User: The target is bacterial DNA polymerase III subunit beta.

Target sequence: MIELIKGNLDKIAALCRRFGVGRLEVFGSAAHGSFDPIRSDVDFLVEFLPGQAMGPWLGNYFDFKAALEELLNRRVDLVMPRAMKNPYFIAEVNRSRTQVYAA

Starting minibinder: GSKEELVERIKEFAKNNGIDVSEEEIIEALEEVEEEEEDPREIFYKALMKLIKKQYEKNYKTKDPKTMSDQKLSTLYELVKESYEQMENQ

In silico complex, binder last:
């Protein structure tokens, strides 16, 4: 995984605890690809703890995403593993997915 | 009142999350759900599920490839669905 993530693991873990994230993984170029520091988004797989409420307006999800974007100073995409439907995409993600946080 | 507040919440949600819906589409979705529900939070979640499905159909019709944006819409739909189901069980 890229140094941007490695250098912020403690801060990422703090955000995961604050927002009730049970598991966070990085995939794609930020995991071990050709990451473009200017144009590349950081792609995460996120699993929230059982029972973690998203709030009436999904605020927990979007506040977590925004906090990661502020920390990493770039766009962040969040995907839930159970929401992945395309088996071709799933296989590609599985080749690079790397654990960043586990509760 | 209350209906105007729901329209504004859904407009803001759609804008912040890249859901391309008009105010007319939002009102139509709300009116359909209001036939079955009275609780504003239930109406909000059900209307969002309708609108997310419409966005998925729009993406398909424009020949967008199956991409990260489709996975993000699927994630958003599952979050909305789970939040609604938890609220009903409480």
């Amino acid at each position: 995984m890229i140094e941007l993530i490695k250098g912020n693991l403690d801060k990422i873990a703090a955000l995961c605890r604050r927002f009730g994230v049970g598991r966070l993984e990085v995939f794609g170029s930020a995991a071990h690809g050709s990451f473009d520091p200017i144009r590349s988004d950081v792609d995460f797989l996120v699993e929230f703890l059982p029972g973690q409420a998203m709030g009436p307006w999904l605020g927990n999800y979007f506040d977590f995403k925004a906090a990661l974007e502020e920390l990493l100073n770039r766009r962040v995409d969040l995907v839930m593993p159970r929401a992945m439907k395309n088996p071709y995409f799933i296989a590609e993600v599985n080749r690079s997915r790397t654990q960043v946080y586990a509760a | 009142g209350s209906k105007e507040e729901l329209v504004e919440r859904i407009k803001e949600f759609a804008k912040n999350n890249g859901i391309d819906v008009s105010e007319e589409e939002i009102i139509e979705a709300l009116e359909e759900v209001e036939e079955e529900e009275e609780d504003p939070r239930e109406i909000f979640y059900k209307a969002l599920m309708k609108l997310i499905k419409k966005q998925y159909e729009k993406n398909y019709k424009t020949k967008d490839p199956k991409t990260m944006s489709d996975q993000k819409l699927s994630t958003l739909y599952e979050l909305v669905k789970e939040s609604y189901e938890q609220m009903e069980n409480q």

Advisor: All structures and binding effects here are computed predictions, not measurements.

User: Binder Arg9 rests on target Trp57, and binder Leu79 on target Met54, Tyr61 and Met80. Is Arg9Gly with Leu79Arg a predicted improvement?

Advisor: No, a large regression, with no reliable pose. A charge among hydrophobic side chains could be costly, as could glycine in a helix; their effects cannot be separated.

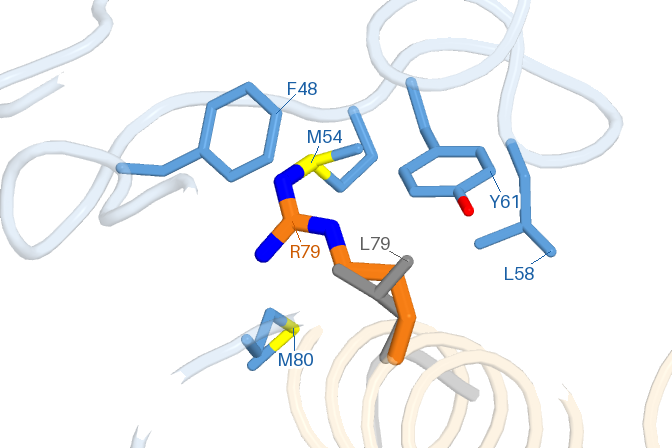
Leu79Arg by target Met54, Tyr61 and Met80, with the old side chain gray, the new one orange and target residues blue. Here and below, any dashes link polar atoms that lie close in one sampled model; the text counts only contacts that most of the models share.

User: Binder Ser74 hydrogen-bonds to the target's Ala83 backbone. True or false: Ser74Glu is predicted to bind less well.

Advisor: False; it does about as well. Glutamate only grazes target Ala83 and Lys85, so that bond seems dispensable. The starting design stays.

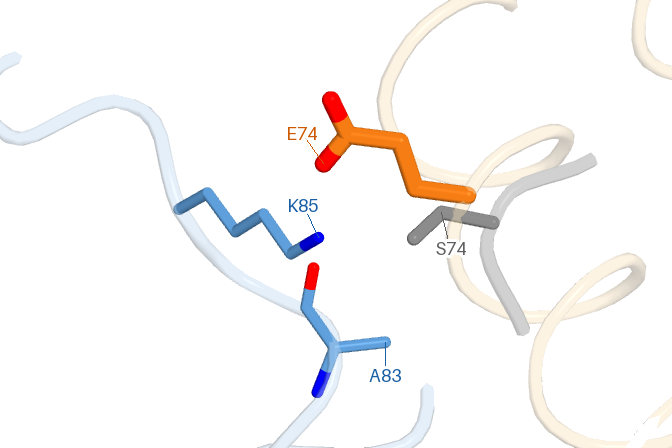
Ser74Glu beside target Ala83 and Lys85.

User: Binder Phe13 lies against target Leu58, while binder Thr75 contacts target Met80 and hydrogen-bonds to its backbone. Does Phe13Leu with Thr75Val enhance predicted binding?

Advisor: No, it reduces it, and the pose is uncertain. Valine lacks threonine's hydroxyl and leucine is smaller than phenylalanine; either could matter.

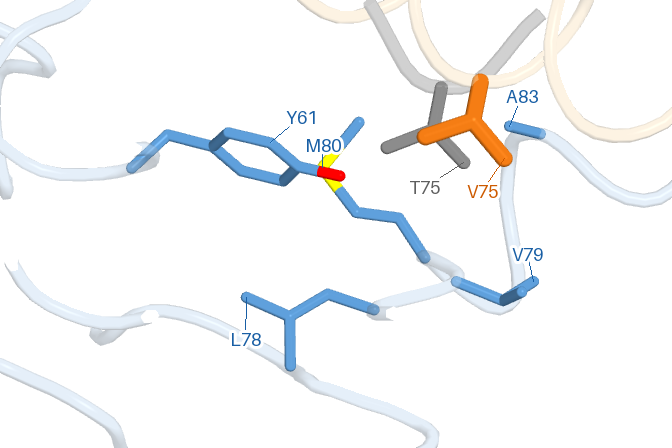
Thr75Val near target Val79, Met80 and Ala83.

User: Binder Leu76 has no consistent target contact. Does Leu76Ile reduce predicted affinity?

Advisor: No, it leaves it about the same. Isoleucine just brushes target Tyr61, so little seems to depend on this side chain in this design. Leucine stays.

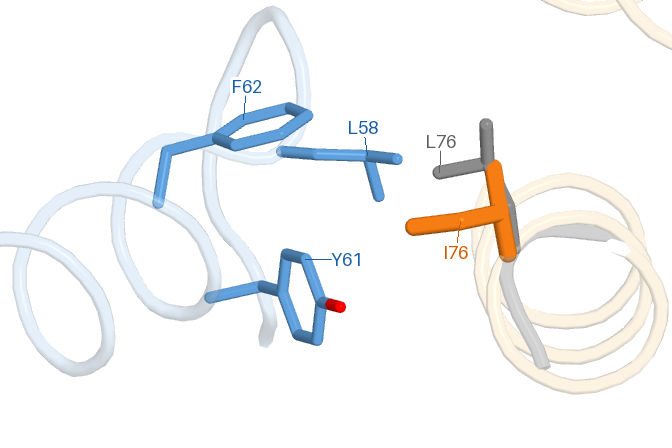
Leu76Ile near target Leu58, Tyr61 and Phe62.

User: Binder Thr75 bonds to the target's Met80 backbone, and binder Glu82 forms a salt bridge with target Arg82. Should I expect Thr75Ile with Glu82Arg to change binding?

Advisor: Yes, much for the worse, with no dependable pose predicted. The hydroxyl is gone again, and a positive charge replaces the target arginine's negative partner. Either could be responsible.

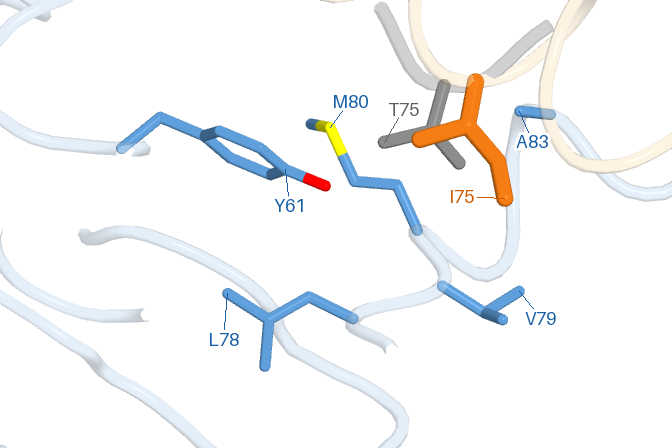
Thr75Ile near target Val79, Met80 and Ala83.

User: Binder Gln86 grazes target Ala53. Is Gln86Asn a predicted improvement?

Advisor: No, it is neither better nor worse. The shorter amide loses that contact, which probably contributes little. The starting design stays.

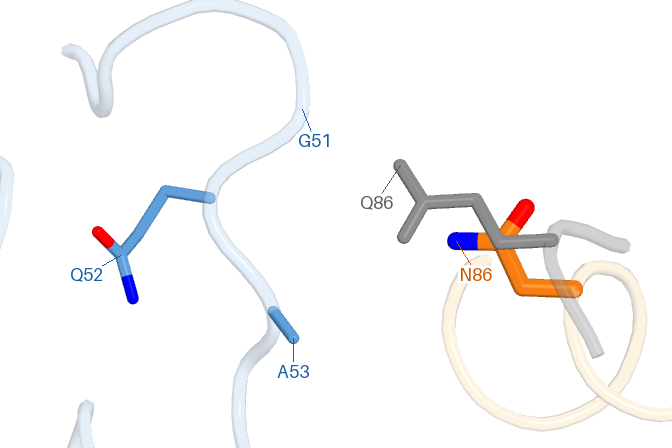
Gln86Asn near target Gln52 and Ala53.

User: Lys66, in a binder loop, lightly touches target Asn86. True or false: Lys66Glu is predicted to weaken binding.

Advisor: True, and the binder's placement becomes uncertain. The charge reversal may be unfavorable, but such a faint contact does not explain the loss.

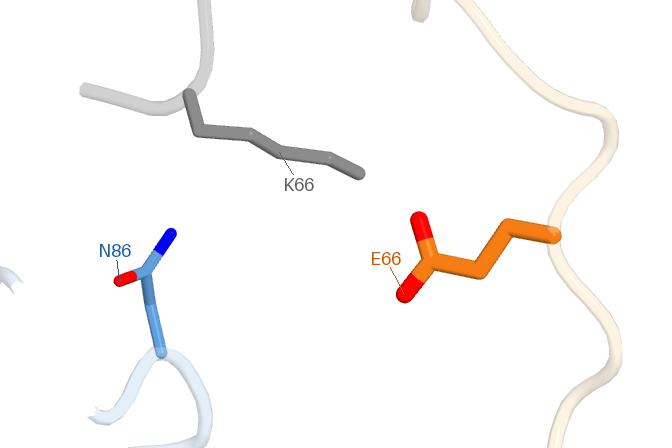
Lys66Glu near target Asn86, with the mutant laid onto the earlier design's pose.

User: Binder Asn17 has no lasting target contact, and binder Val80 skims target Leu58. Does Asn17Ile with Val80Ala enhance predicted binding?

Advisor: Yes, greatly; this mutant becomes the best design so far. Ile17 brushes target Tyr61, and Ala80 still skims target Leu58. Binder Tyr45 gains a hydrogen bond to the target's Leu58 backbone, and binder Leu79 reaches target Phe48. The helices may settle better against this hydrophobic patch, though neither substitution can be credited alone.

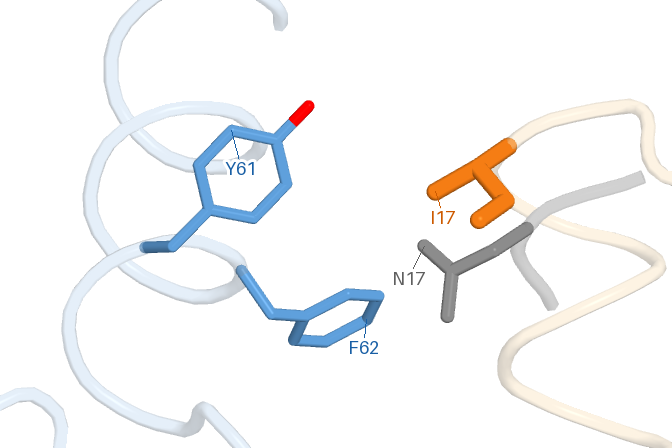
Asn17Ile beside target Tyr61 and Phe62.

User: Binder Pro65 makes no regular target contact, while binder Leu79 now sits against target Phe48, Met54, Tyr61 and Met80. Does Pro65Ile with Leu79Ile reduce predicted affinity?

Advisor: Yes, sharply. Ile65 makes no regular contact either. Ile79 trades target Phe48 for Leu58, and binder Phe13 shifts from target Leu58 to Trp57. Isoleucine's branching near the backbone may fit poorly, or the loop may need proline's rigidity.

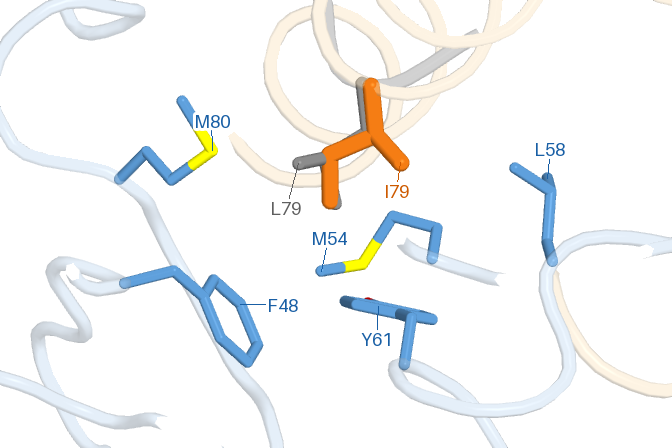
Leu79Ile among target Phe48, Met54, Leu58, Tyr61 and Met80.

User: Binder Phe44 leans on target Trp57, and binder Gln55 has no stable target contact. Should I expect Phe44Tyr with Gln55Glu to change binding?

Advisor: Yes, for the better in the prediction, and both are carried forward. Tyr44 keeps the packing and adds a hydrogen bond to the target's Trp57 backbone, while Glu55 still makes no stable contact. Binder Ile17 gains target Phe62, and binder Ser74 loses its backbone bond. The new hydroxyl is a plausible cause, but is not tested alone.

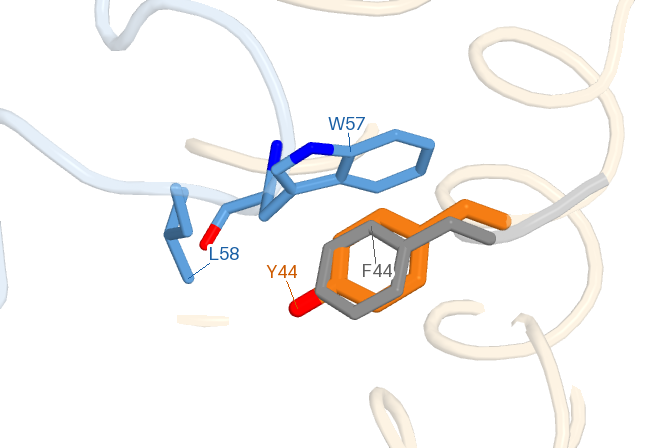
Phe44Tyr beside target Trp57 and Leu58.

User: Binder Glu78 rests on target Ala83. Is Glu78Ile a predicted improvement?

Advisor: Yes, and it joins the best design so far. Isoleucine contacts target Met80 and Arg82 as well as Ala83. A nonpolar side chain probably covers the methionine and the arginine's hydrocarbon stem better than a carboxylate can.

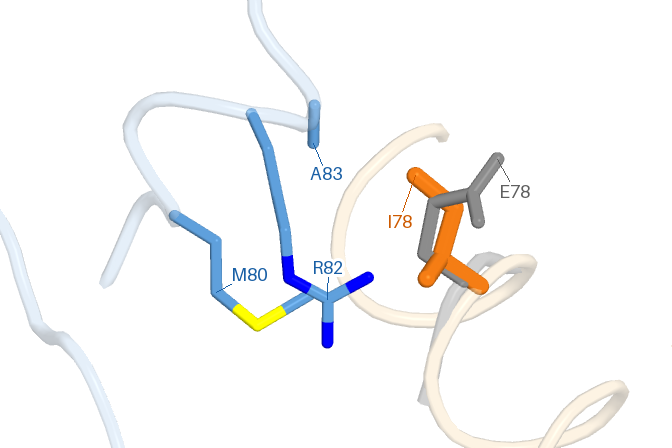
Glu78Ile against target Met80, Arg82 and Ala83.

User: Binder Leu76 now lies against target Tyr61. True or false: on this design, Leu76Ile is predicted to bind less well.

Advisor: True, and by a wide margin. Ile76 still meets target Tyr61, but binder Phe13 loses target Leu58 and binder Ile78 loses target Arg82. The same substitution was neutral earlier, which suggests that shape matters once this position is packed into the interface.

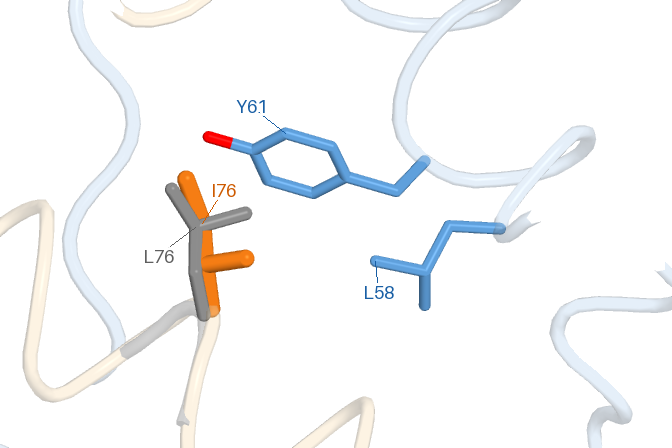
Leu76Ile beside target Leu58 and Tyr61.

User: Binder Gln71 contacts target Val79 and Phe89 and hydrogen-bonds to the target's Lys85 backbone; binder Ser83 grazes target Met54. Does Gln71Asn with Ser83Ala enhance predicted binding?

Advisor: No, it reduces it. Asn71 keeps the packing but loses the bond, probably for lack of reach. Ala83 of the binder loses its light contact, and binder Phe13 leaves target Leu58, so the cause is not isolated.

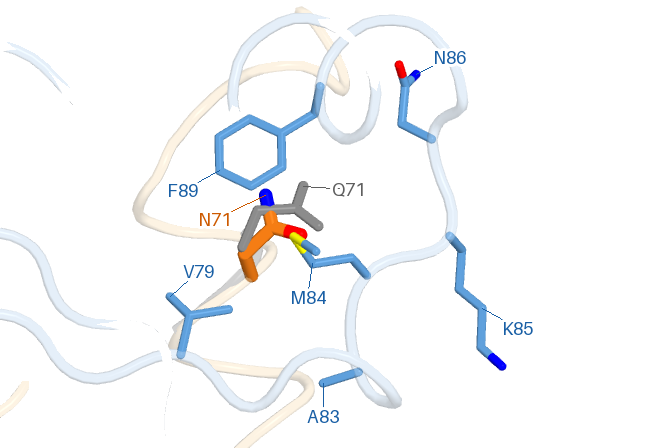
Gln71Asn near target Val79, Lys85 and Phe89.

User: Binder Arg9 rests on target Trp57, and binder Gln86 brushes target Ala53. Does Arg9Met with Gln86Arg reduce predicted affinity?

Advisor: Yes, it does. Met9 keeps target Trp57 and Arg86 lies more firmly on target Ala53, but binder Phe13 loses target Leu58 and binder Met68 loses target Asp77. Arginine's positive charge may suit the tryptophan ring better than methionine does, though either substitution could be the cause.

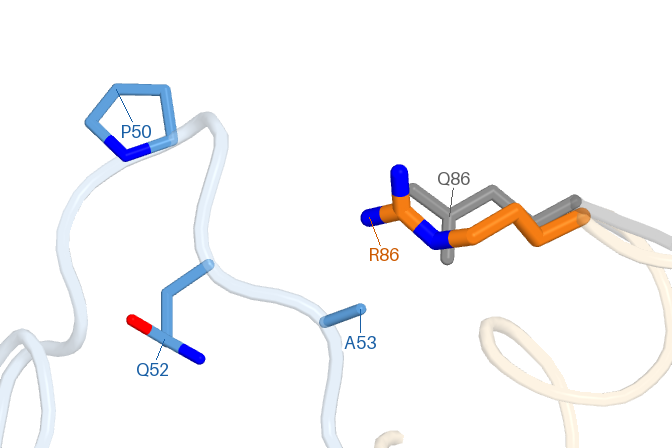
Gln86Arg near target Pro50, Gln52 and Ala53.

User: Binder Met68 contacts target Phe27, Asp43, Asp77, Val79 and Phe89. Should I expect Met68Leu to change binding?

Advisor: No, predicted binding stays about the same. Leucine keeps target Phe27, Asp77 and Phe89, so hydrophobic contact with the rings may be what matters. Methionine stays.

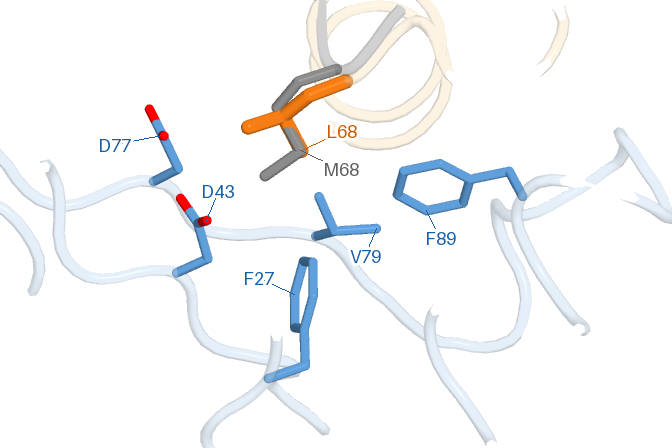
Met68Leu among target Phe27, Asp43, Asp77, Val79 and Phe89.

User: Binder Leu48 sits against target Leu58, and binder Lys66 now against target Tyr88. Is Leu48Met with Lys66Ser a predicted improvement?

Advisor: No, a large regression. Met48 only skims target Leu58, and Ser66 gives up target Tyr88 for faint contacts with Asn86 and Phe89. Looser packing at either site could account for it.

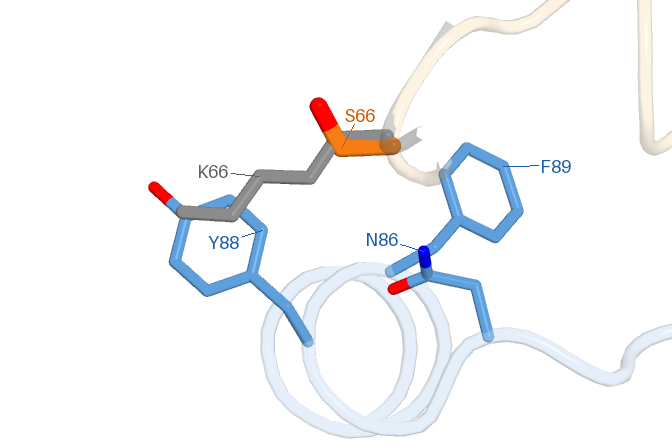
Lys66Ser near target Asn86, Tyr88 and Phe89.

User: Which design is best overall, and what does this target want?

Advisor: The best carries Asn17Ile, Phe44Tyr, Gln55Glu, Glu78Ile and Val80Ala. It is predicted to bind far better than the starting design, with a confidently modelled interface.

Final sequence: GSKEELVERIKEFAKNIGIDVSEEEIIEALEEVEEEEEDPREIYYKALMKLIKKEYEKNYKTKDPKTMSDQKLSTLYILAKESYEQMENQ

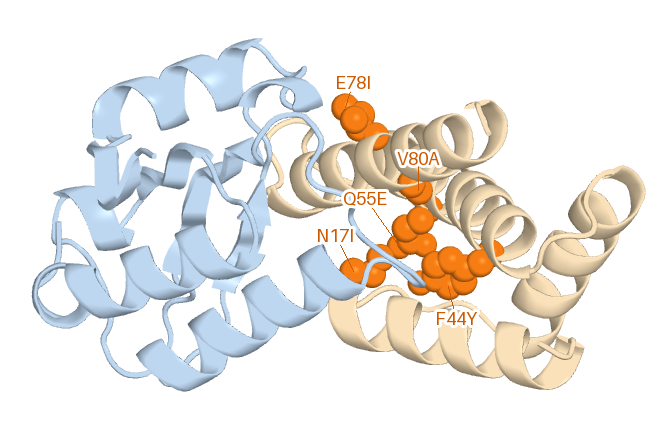
The final complex, with the target pale blue, the binder pale orange and side chains that differ from the start as orange spheres.

The predictions favor hydrophobic packing bordered by hydrogen bonds to the target's backbone. Around target Trp57, Leu58 and Phe62, they favor binder Arg9, Phe13, Ile17 and Leu48, with Tyr44 and Tyr45 supplying both rings and backbone bonds. Around target Met54, Tyr61 and Met80, they favor leucines at binder positions 76 and 79 and isoleucine at 78. Binder position 68 accepts methionine or leucine against target Phe27 and Phe89.

Among polar binder residues, the favored design keeps Gln71 and Thr75 bonded to the target's Lys85 and Met80 backbone, Lys72 and Glu82 paired with target Asp77 and Arg82, and Lys66 on target Tyr88.

The predictions disfavor glutamate at binder position 66, isoleucine at 76 once it is packed, and changes that pull binder Phe13 off target Leu58. They also argue against replacing binder Leu79, removing the hydroxyl of binder Thr75 or reversing the charge of binder Glu82, although that evidence comes only from paired substitutions.